User: What surface does this minibinder cover on its target, a putative penicillin-binding protein 2 from Candidatus Lokiarchaeota archaeon?

The target sequence is MGLYTKIEERISKQFSIFQLMTVLGIGASNVRLARNLLKQFHRQGYIKRISKNMYEKVESTDVAPQIESKSKKNLKKKEKRSSSKTKGKKSEEEPKQIPLTKLNRLGKKTEEKFNALGINSVNDLIKETPSDLAKLISGVSKDSIKEWIEEGKKLLK

The starting binder is SEAEQVALWYRLMNKLDNIEVKAHFMAKRGRLTREKAEEYMRQLREIFEREGPKLRPFYRAVAREFYENIIEWLEDWLRRQ

Co-folded model of the target and the binder:
């Protein structure tokens, strides 16, 4: 019970079995231990599995963690997948998109790093979690991202 | 030495993991493209082919499973596009 709580802050919203192993100091010879812990966290409702290697924290930012009526419909069983697979990648992003370089001290090099993750505007950036982005972008601190997000929210008001 | 093998394994796993985490990040936000997914697959193959043979069979097998899971996920993602 206490183990997930002790490590929760050290893992990102989406994380891999390797990242968990790293946090816990689990080496190659004990991969099974890591798998068992992930199964336990899943049974306890802390995480969900995205793929064979990847997991995601269950959204528990709901401020009422009281023992709610546990009935949670698991997925897998969509009633019917209408074939609306529109490869709609040509959706128009016409809303005013504020360039990342409008943010203070965010230069062209840093903009390129964000662009590599599909973050092309202030509008995209403000939706992200600073600690998660900092893990993906070398040379950019969590605090810098946090400040840019706050600045971006002001620009969009 | 065993310590060297552990270090090589960790470096390989970290390189593979960096790509996997980025791909999932972009996919969740609808920003992963076919071209990028194919580029990631090429990078993964290049990394594993270059670094995998440096590992003793046990460490290589653990890394291979991790690597193959990433490739499988990317191939499945591509097929659904």
């Amino acid at each position: 019970m206490g183990l997930y709580t002790k490590i929760e802050e050290r893992i990102s919203k989406q994380f891999s079995i390797f990242q968990l192993m790293t946090v816990l100091g689990i080496g190659a010879s004990n991969v099974r231990l890591a798998r068992n812990l992930l199964k336990q966290f899943h049974r306890q409702g802390y995480i969900k599995r995205i793929s064979k290697n990847m997991y995601e924290k269950v959204e528990s930012t709901d401020v009422a963690p009281q023992i709610e009526s546990k009935s949670k419909k698991n997925l897998k069983k969509k009633e019917k997948r209408s074939s609306s697979k529109t490869k709609g990648k040509k959706s128009e992003e016409e809303p005013k998109q504020i360039p990342l370089t409008k943010l203070n001290r965010l230069g062209k090099k840093t903009e390129e790093k964000f662009n590599a993750l599909g973050i092309n505007s202030v509008n995209d950036l403000i939706k992200e979690t600073p600690s998660d982005l900092a893990k993906l972008i070398s040379g950019v601190s969590k605090d810098s991202i946090k400040e840019w997000i706050e600045e971006g929210k002001k620009l969009l008001k | 030495s065993e310590a060297e093998q552990v270090a090589l394994w960790y470096r390989l796993m970290n390189k593979l993991d960096n790509i996997e985490v980025k791909a999932h990040f972009m996919a969740k936000r609808g920003r992963l493209t076919r071209e990028k997914a194919e580029e990631y697959m090429r990078q993964l193959r290049e990394i594993f082919e270059r670094e995998g043979p440096k590992l003793r069979p046990f460490y290589r097998a653990v890394a291979r499973e991790f690597y193959e899971n990433i490739i499988e996920w990317l191939e499945d993602w591509l097929r659904r596009q």

Expert: It covers a hydrophobic patch around target F18, a strand and loop from I50 to E56, and a second hydrophobic patch around L117 and L136, mainly using its first and third helices. All structures and outcomes here come from prediction, with nothing measured in an experiment.

User: Round one makes Y10W and N14Y in the binder's first helix. Both original residues touch target F18, and Y10 also meets T22. What happens?

Expert: Predicted affinity is higher, and this becomes the parent, the best design so far. Both rings contact F18, and W10 keeps T22 while reaching target I26. Broader hydrophobic coverage probably helps, though neither substitution is tested alone.

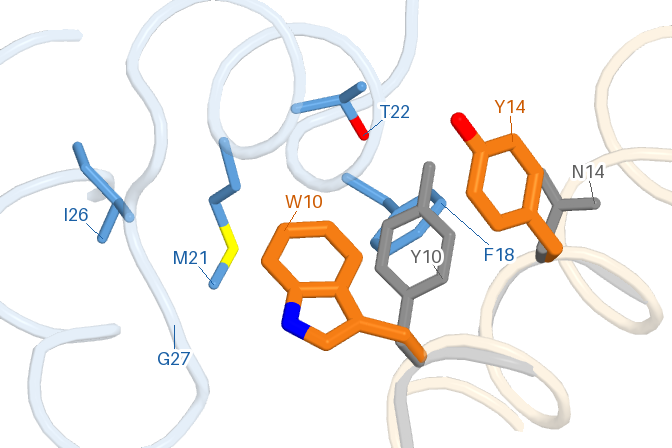
Y10W and N14Y near target F18, T22 and I26, with old side chains gray, new ones orange and target residues blue. Dashes in these pictures mark polar contacts in a single prediction; the text goes by what most predictions agree on, which may be fewer bonds.

User: What about F25S and R29V? Binder F25 sits among target L117, I119, E128, L133 and L136, while R29 pairs with E128.

Expert: The design ranks about the same, so the parent stays. S25 only grazes target Q14, and V29 makes no lasting contact. The structure does not explain why losing so much packing is tolerated.

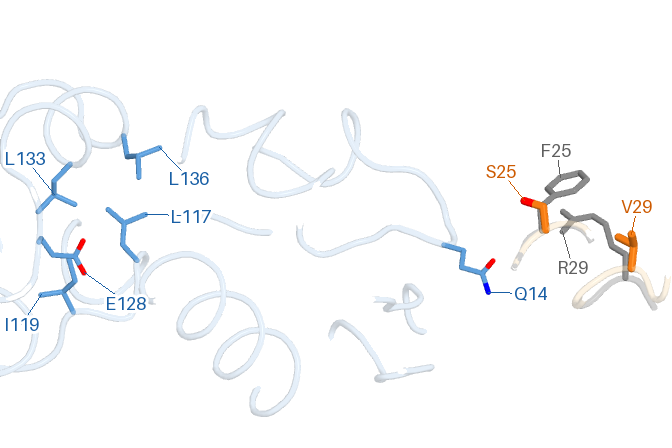
F25S and R29V with target L117, E128 and L136.

User: And M26W with K28H? Binder M26 rests on target L117, and K28 touches Q14 and forms a salt bridge with E56.

Expert: Predicted binding is essentially unchanged, and neither is kept. W26 brushes target E128 and H28 brushes Q14, suggesting the original contacts are dispensable in this combination.

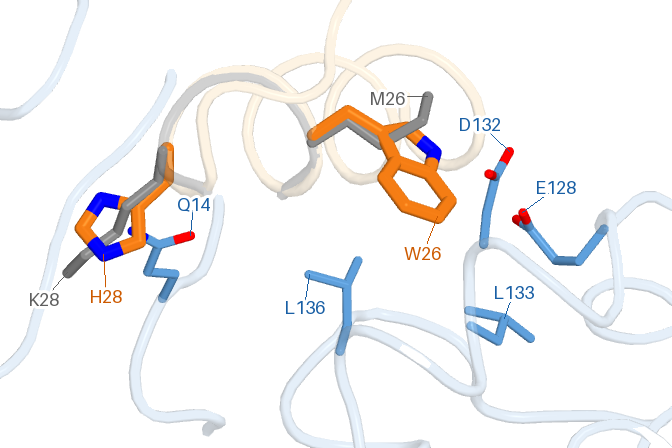
M26W and K28H with target Q14 and E128, the old binder overlaid on the new pose.

User: Next come F25Y, at the target's L117 patch, and E65Q, where the binder's third helix pairs with target R35.

Expert: This is predicted to bind worse than the parent. Y25 hydrogen-bonds to target E128 but loses I119 and L133, and neutral Q65 lets go of R35. Either loss could be responsible.

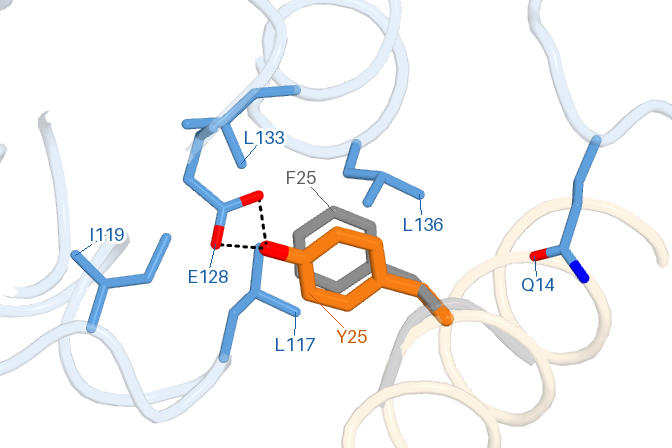
F25Y with target L117, I119, E128 and L133.

User: How do E20A and E72V fare? Binder E20 hydrogen-bonds to target N53 and touches M54, while E72 pairs with K52.

Expert: The design ranks lower and is dropped. Neither small nonpolar replacement holds a contact, so this target loop probably favors longer, polar partners.

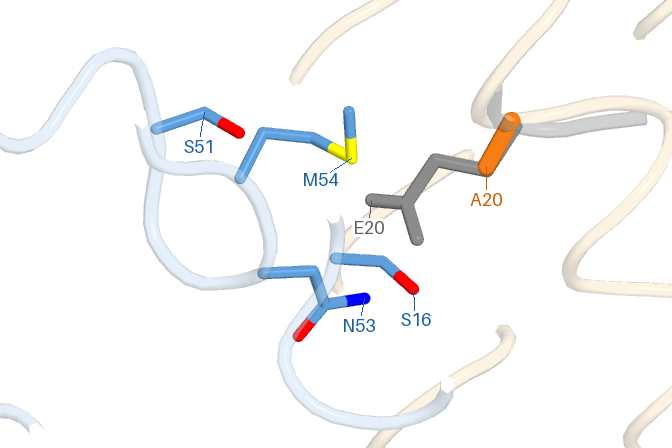
E20A with target N53 and M54.

User: What of Y14R and D17S? Both binder positions lie against target F18, and D17 hydrogen-bonds to S16.

Expert: Predicted affinity is similar, leaving the parent in place. R14 still touches F18, and serine's hydroxyl preserves the bond to S16. Apparently position 14 need not be aromatic, nor 17 charged.

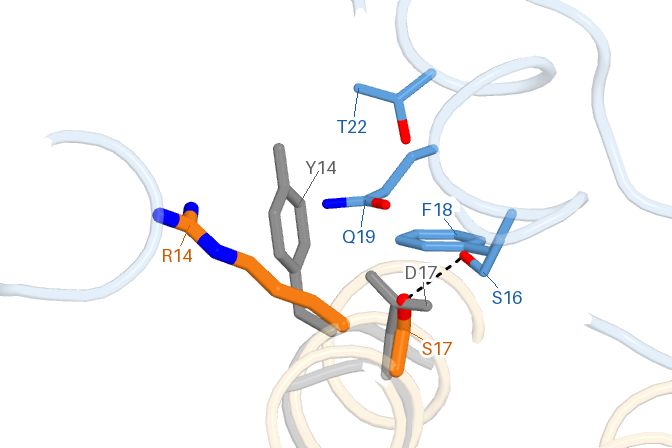
Y14R and D17S with target S16 and F18.

User: Now K36R and F58K. Binder K36, in the second helix, grazes target A116, and F58, in the third, lies on A28 and S29.

Expert: This is expected to be a stronger binder and becomes the parent. R36 only skims target N115 and A116, and K58 has no persistent contact, so the interface offers no clear explanation.

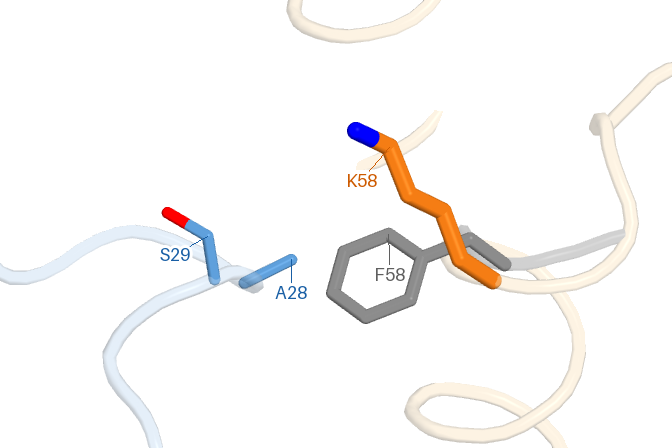
F58K with target A28 and S29.

User: What do R29K and F66I do? Binder R29 pairs with target E128. F66 touches I17, F18 and N53, with a backbone hydrogen bond to N53.

Expert: Predicted binding is weaker, so both are discarded. K29 keeps the salt bridge and I66 keeps N53, but I66 loses I17 and F18, and binder F25 loses some packing. These losses may add up, though the cause is not isolated.

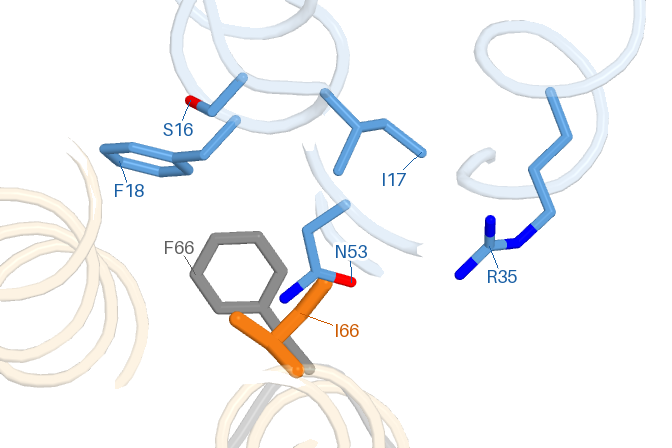
F66I with target I17, F18 and N53.

User: Consider D17E and E20M, at the binder residues that hydrogen-bond to target S16 and N53, respectively.

Expert: The pair ranks lower than the parent. E17 retains its bond, whereas M20 touches N53 and M54 without one. As with alanine, the missing polar group at position 20 is a plausible cause.

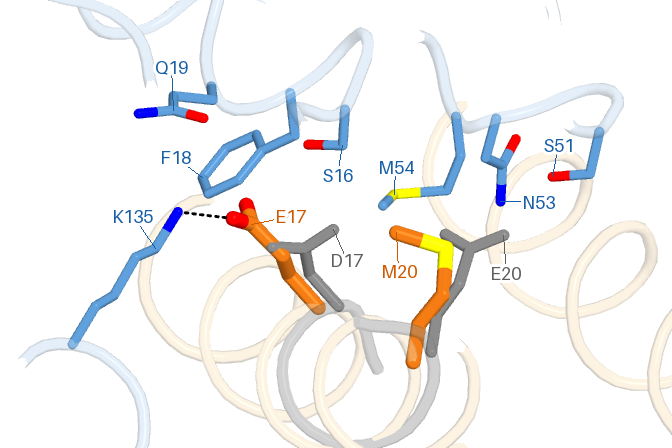
D17E and E20M with target S16, N53 and M54.

User: And M26F with E65G? The parent's M26 touches target L117, and its E65 pairs with R35.

Expert: Predicted affinity is lower, and the parent stands. F26 still meets L117, but G65 loses the salt bridge, as glutamine did. Glycine may also loosen the helix.

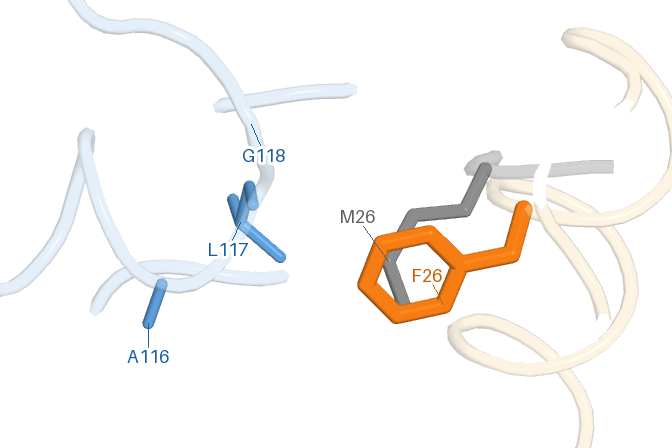
M26F with target A116, L117 and G118.

User: What about K28Y and W73L? Binder K28 contacts target Q14 and E56, and W73 leans on S51.

Expert: This is expected to be a weaker binder and is set aside. Both new side chains barely reach those partners. Since losing the E56 salt bridge was tolerated earlier, the smaller residue at 73 may matter more.

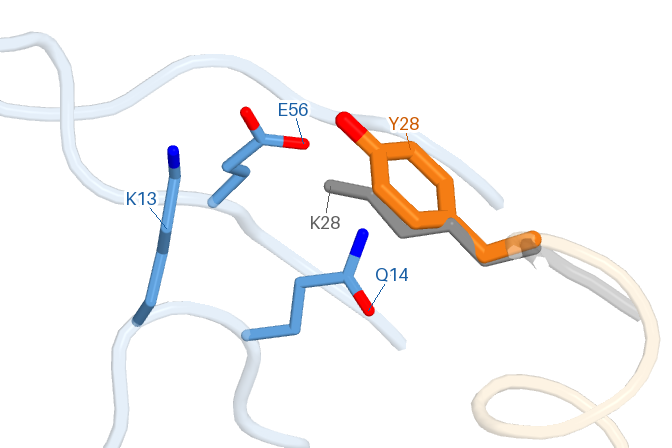
K28Y with target Q14 and E56.

User: Then F25A and K28F, at the binder residues facing the target's L117 patch and E56?

Expert: The design is predicted to bind worse, so neither carries forward. A25 hardly touches L117, F28 only skims Q14, and neighboring binder contacts fade. Similar losses were tolerated separately, so their combination may be the problem.

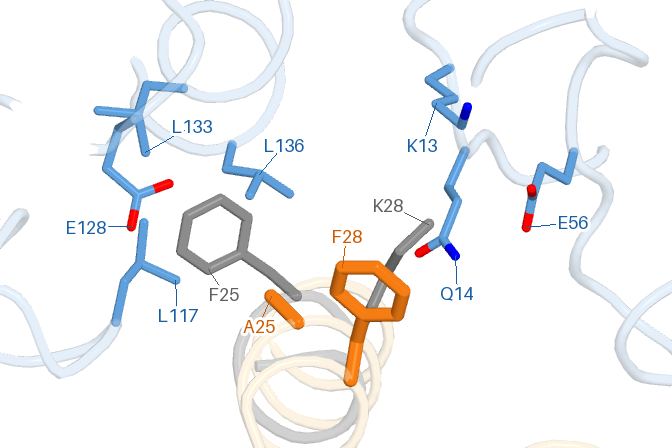
F25A and K28F with target Q14, E56 and L117.

User: How about M26I and L74F? Binder M26 rests on target L117, while L74, in the third helix, has no regular target contact.

Expert: The design ranks higher and is the new parent. I26 keeps L117, F74 stays off the target, and binder E72 now packs against K52 as well as pairing with it. Subtle repacking within the binder is possible, but the contacts do not settle it.

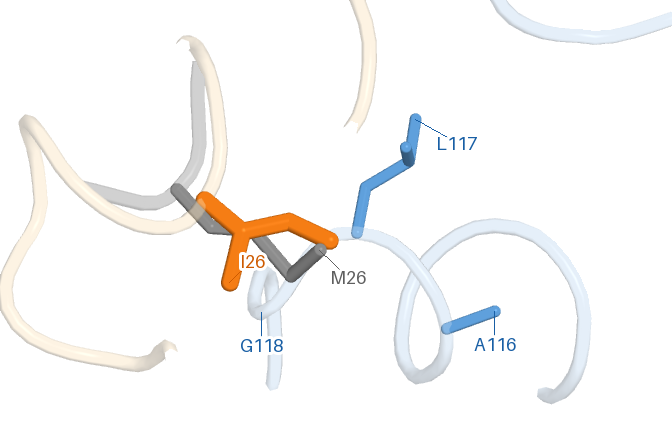
M26I with target A116, L117 and G118.

User: Next are V21A and E72K. Binder V21 touches target M54 and L136, and E72 pairs with K52.

Expert: Predicted binding is much weaker, and the parent is retained. A21 merely grazes target Q19 and L136, and K72 makes no stable contact. Lost hydrophobic packing and a positive charge where K52 had an acidic partner probably both hurt.

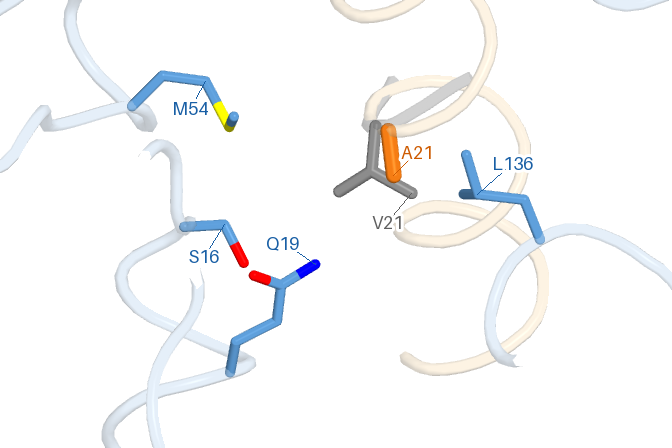
V21A with target Q19, M54 and L136.

User: What about H24L and K28H? Binder H24 lies on target I50 and M54, and K28 pairs with E56, close to the like-charged K13.

Expert: This ranks far lower than the parent. L24 keeps both contacts, while H28 only brushes target Q14. K28H was tolerated in an earlier pairing, which casts suspicion on H24L. Histidine's polarity may matter, as it hydrogen-bonds to target S51 in some models.

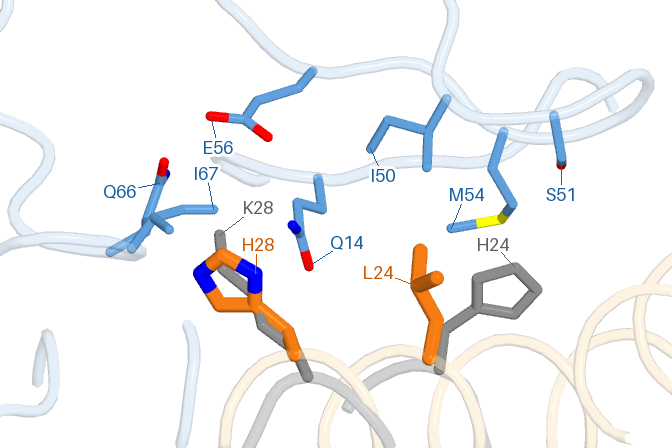
H24L and K28H with target Q14, I50, M54 and E56.

User: And E65D with F66Q? Binder E65 pairs with target R35, and F66 touches I17, F18 and N53.

Expert: Predicted affinity holds level, so the parent stays. D65 preserves the salt bridge, and Q66 keeps only the backbone bond to N53. An acid at 65 seems sufficient, and the lost ring alone is unlikely to explain the F66I round.

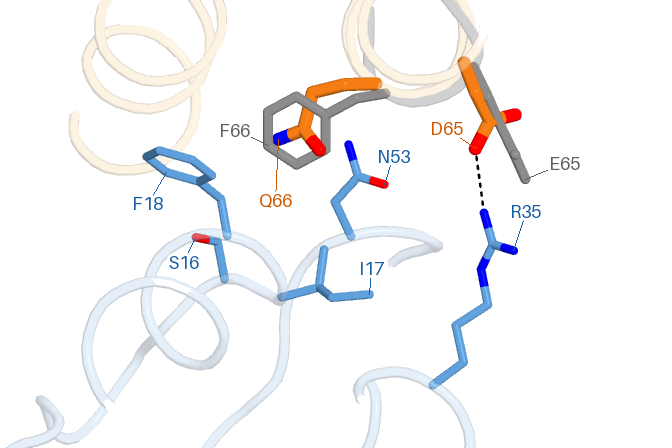
E65D and F66Q with target F18, R35 and N53.

User: What follows from W10L and H24N? Binder W10 spans target F18, T22 and I26, and H24 covers I50 and M54.

Expert: The design is predicted to bind worse and is not kept. L10 retains only F18, and N24 only M54. The smaller side chains seem to cover too little surface.

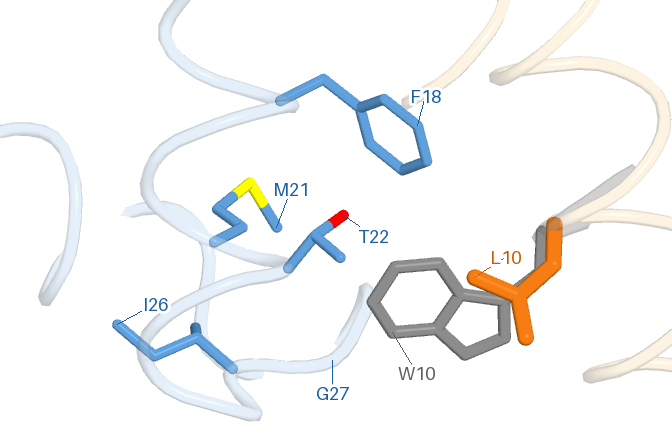
W10L with target F18, T22 and I26.

User: And W10F with E65A, where the binder meets the target's F18 patch and R35?

Expert: Predicted affinity is far lower, leaving the parent unchanged. The binder shifts position, and neither F10 nor A65 holds a contact. Weakening both sites together may unseat it.

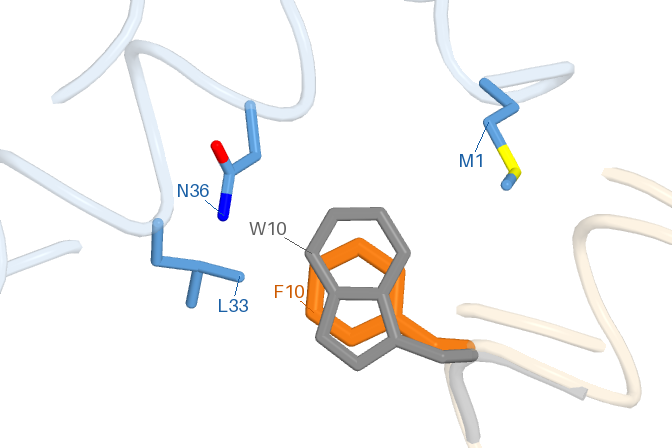
W10F with target M1, L33 and N36, the old binder overlaid on the new pose.

User: Which design is best overall, and what does this target want?

Expert: The best carries Y10W, N14Y, M26I, K36R, F58K and L74F. It ranks far higher than the start, with a confidently predicted interface.

Its sequence is SEAEQVALWWRLMYKLDNIEVKAHFIAKRGRLTRERAEEYMRQLREIFEREGPKLRPKYRAVAREFYENIIEWFEDWLRRQ

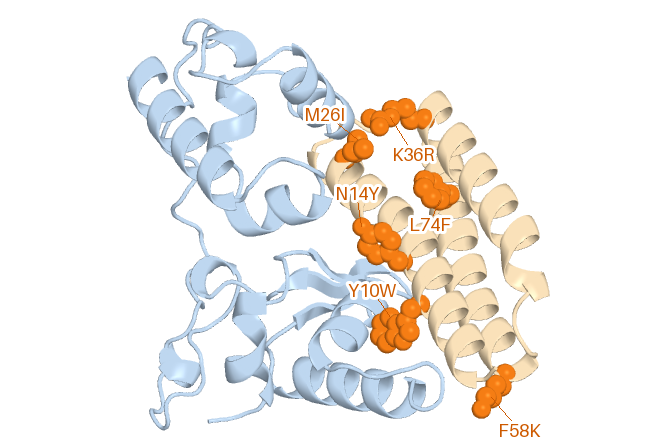
The final complex, with the target pale blue, the binder pale orange and changed side chains as orange spheres.

Substitutions came in pairs, so individual preferences are inferred. The predictions favor tryptophan at binder position 10, alongside W9, over the target's F18 patch. They also favor valine at 21 against target M54 and L136, histidine at 24 against I50 and M54, and probably tryptophan at 73 against S51. Binder F25 and I26 cover target L117, though both positions tolerate some change, as do 14, 17 and 66.

Among polar contacts, the predictions favor glutamate at binder 20 for target N53, glutamate or aspartate at 65 for R35, and glutamate at 72 for K52. Avoid removing or reversing those charges, replacing H24, or shrinking W10 or V21.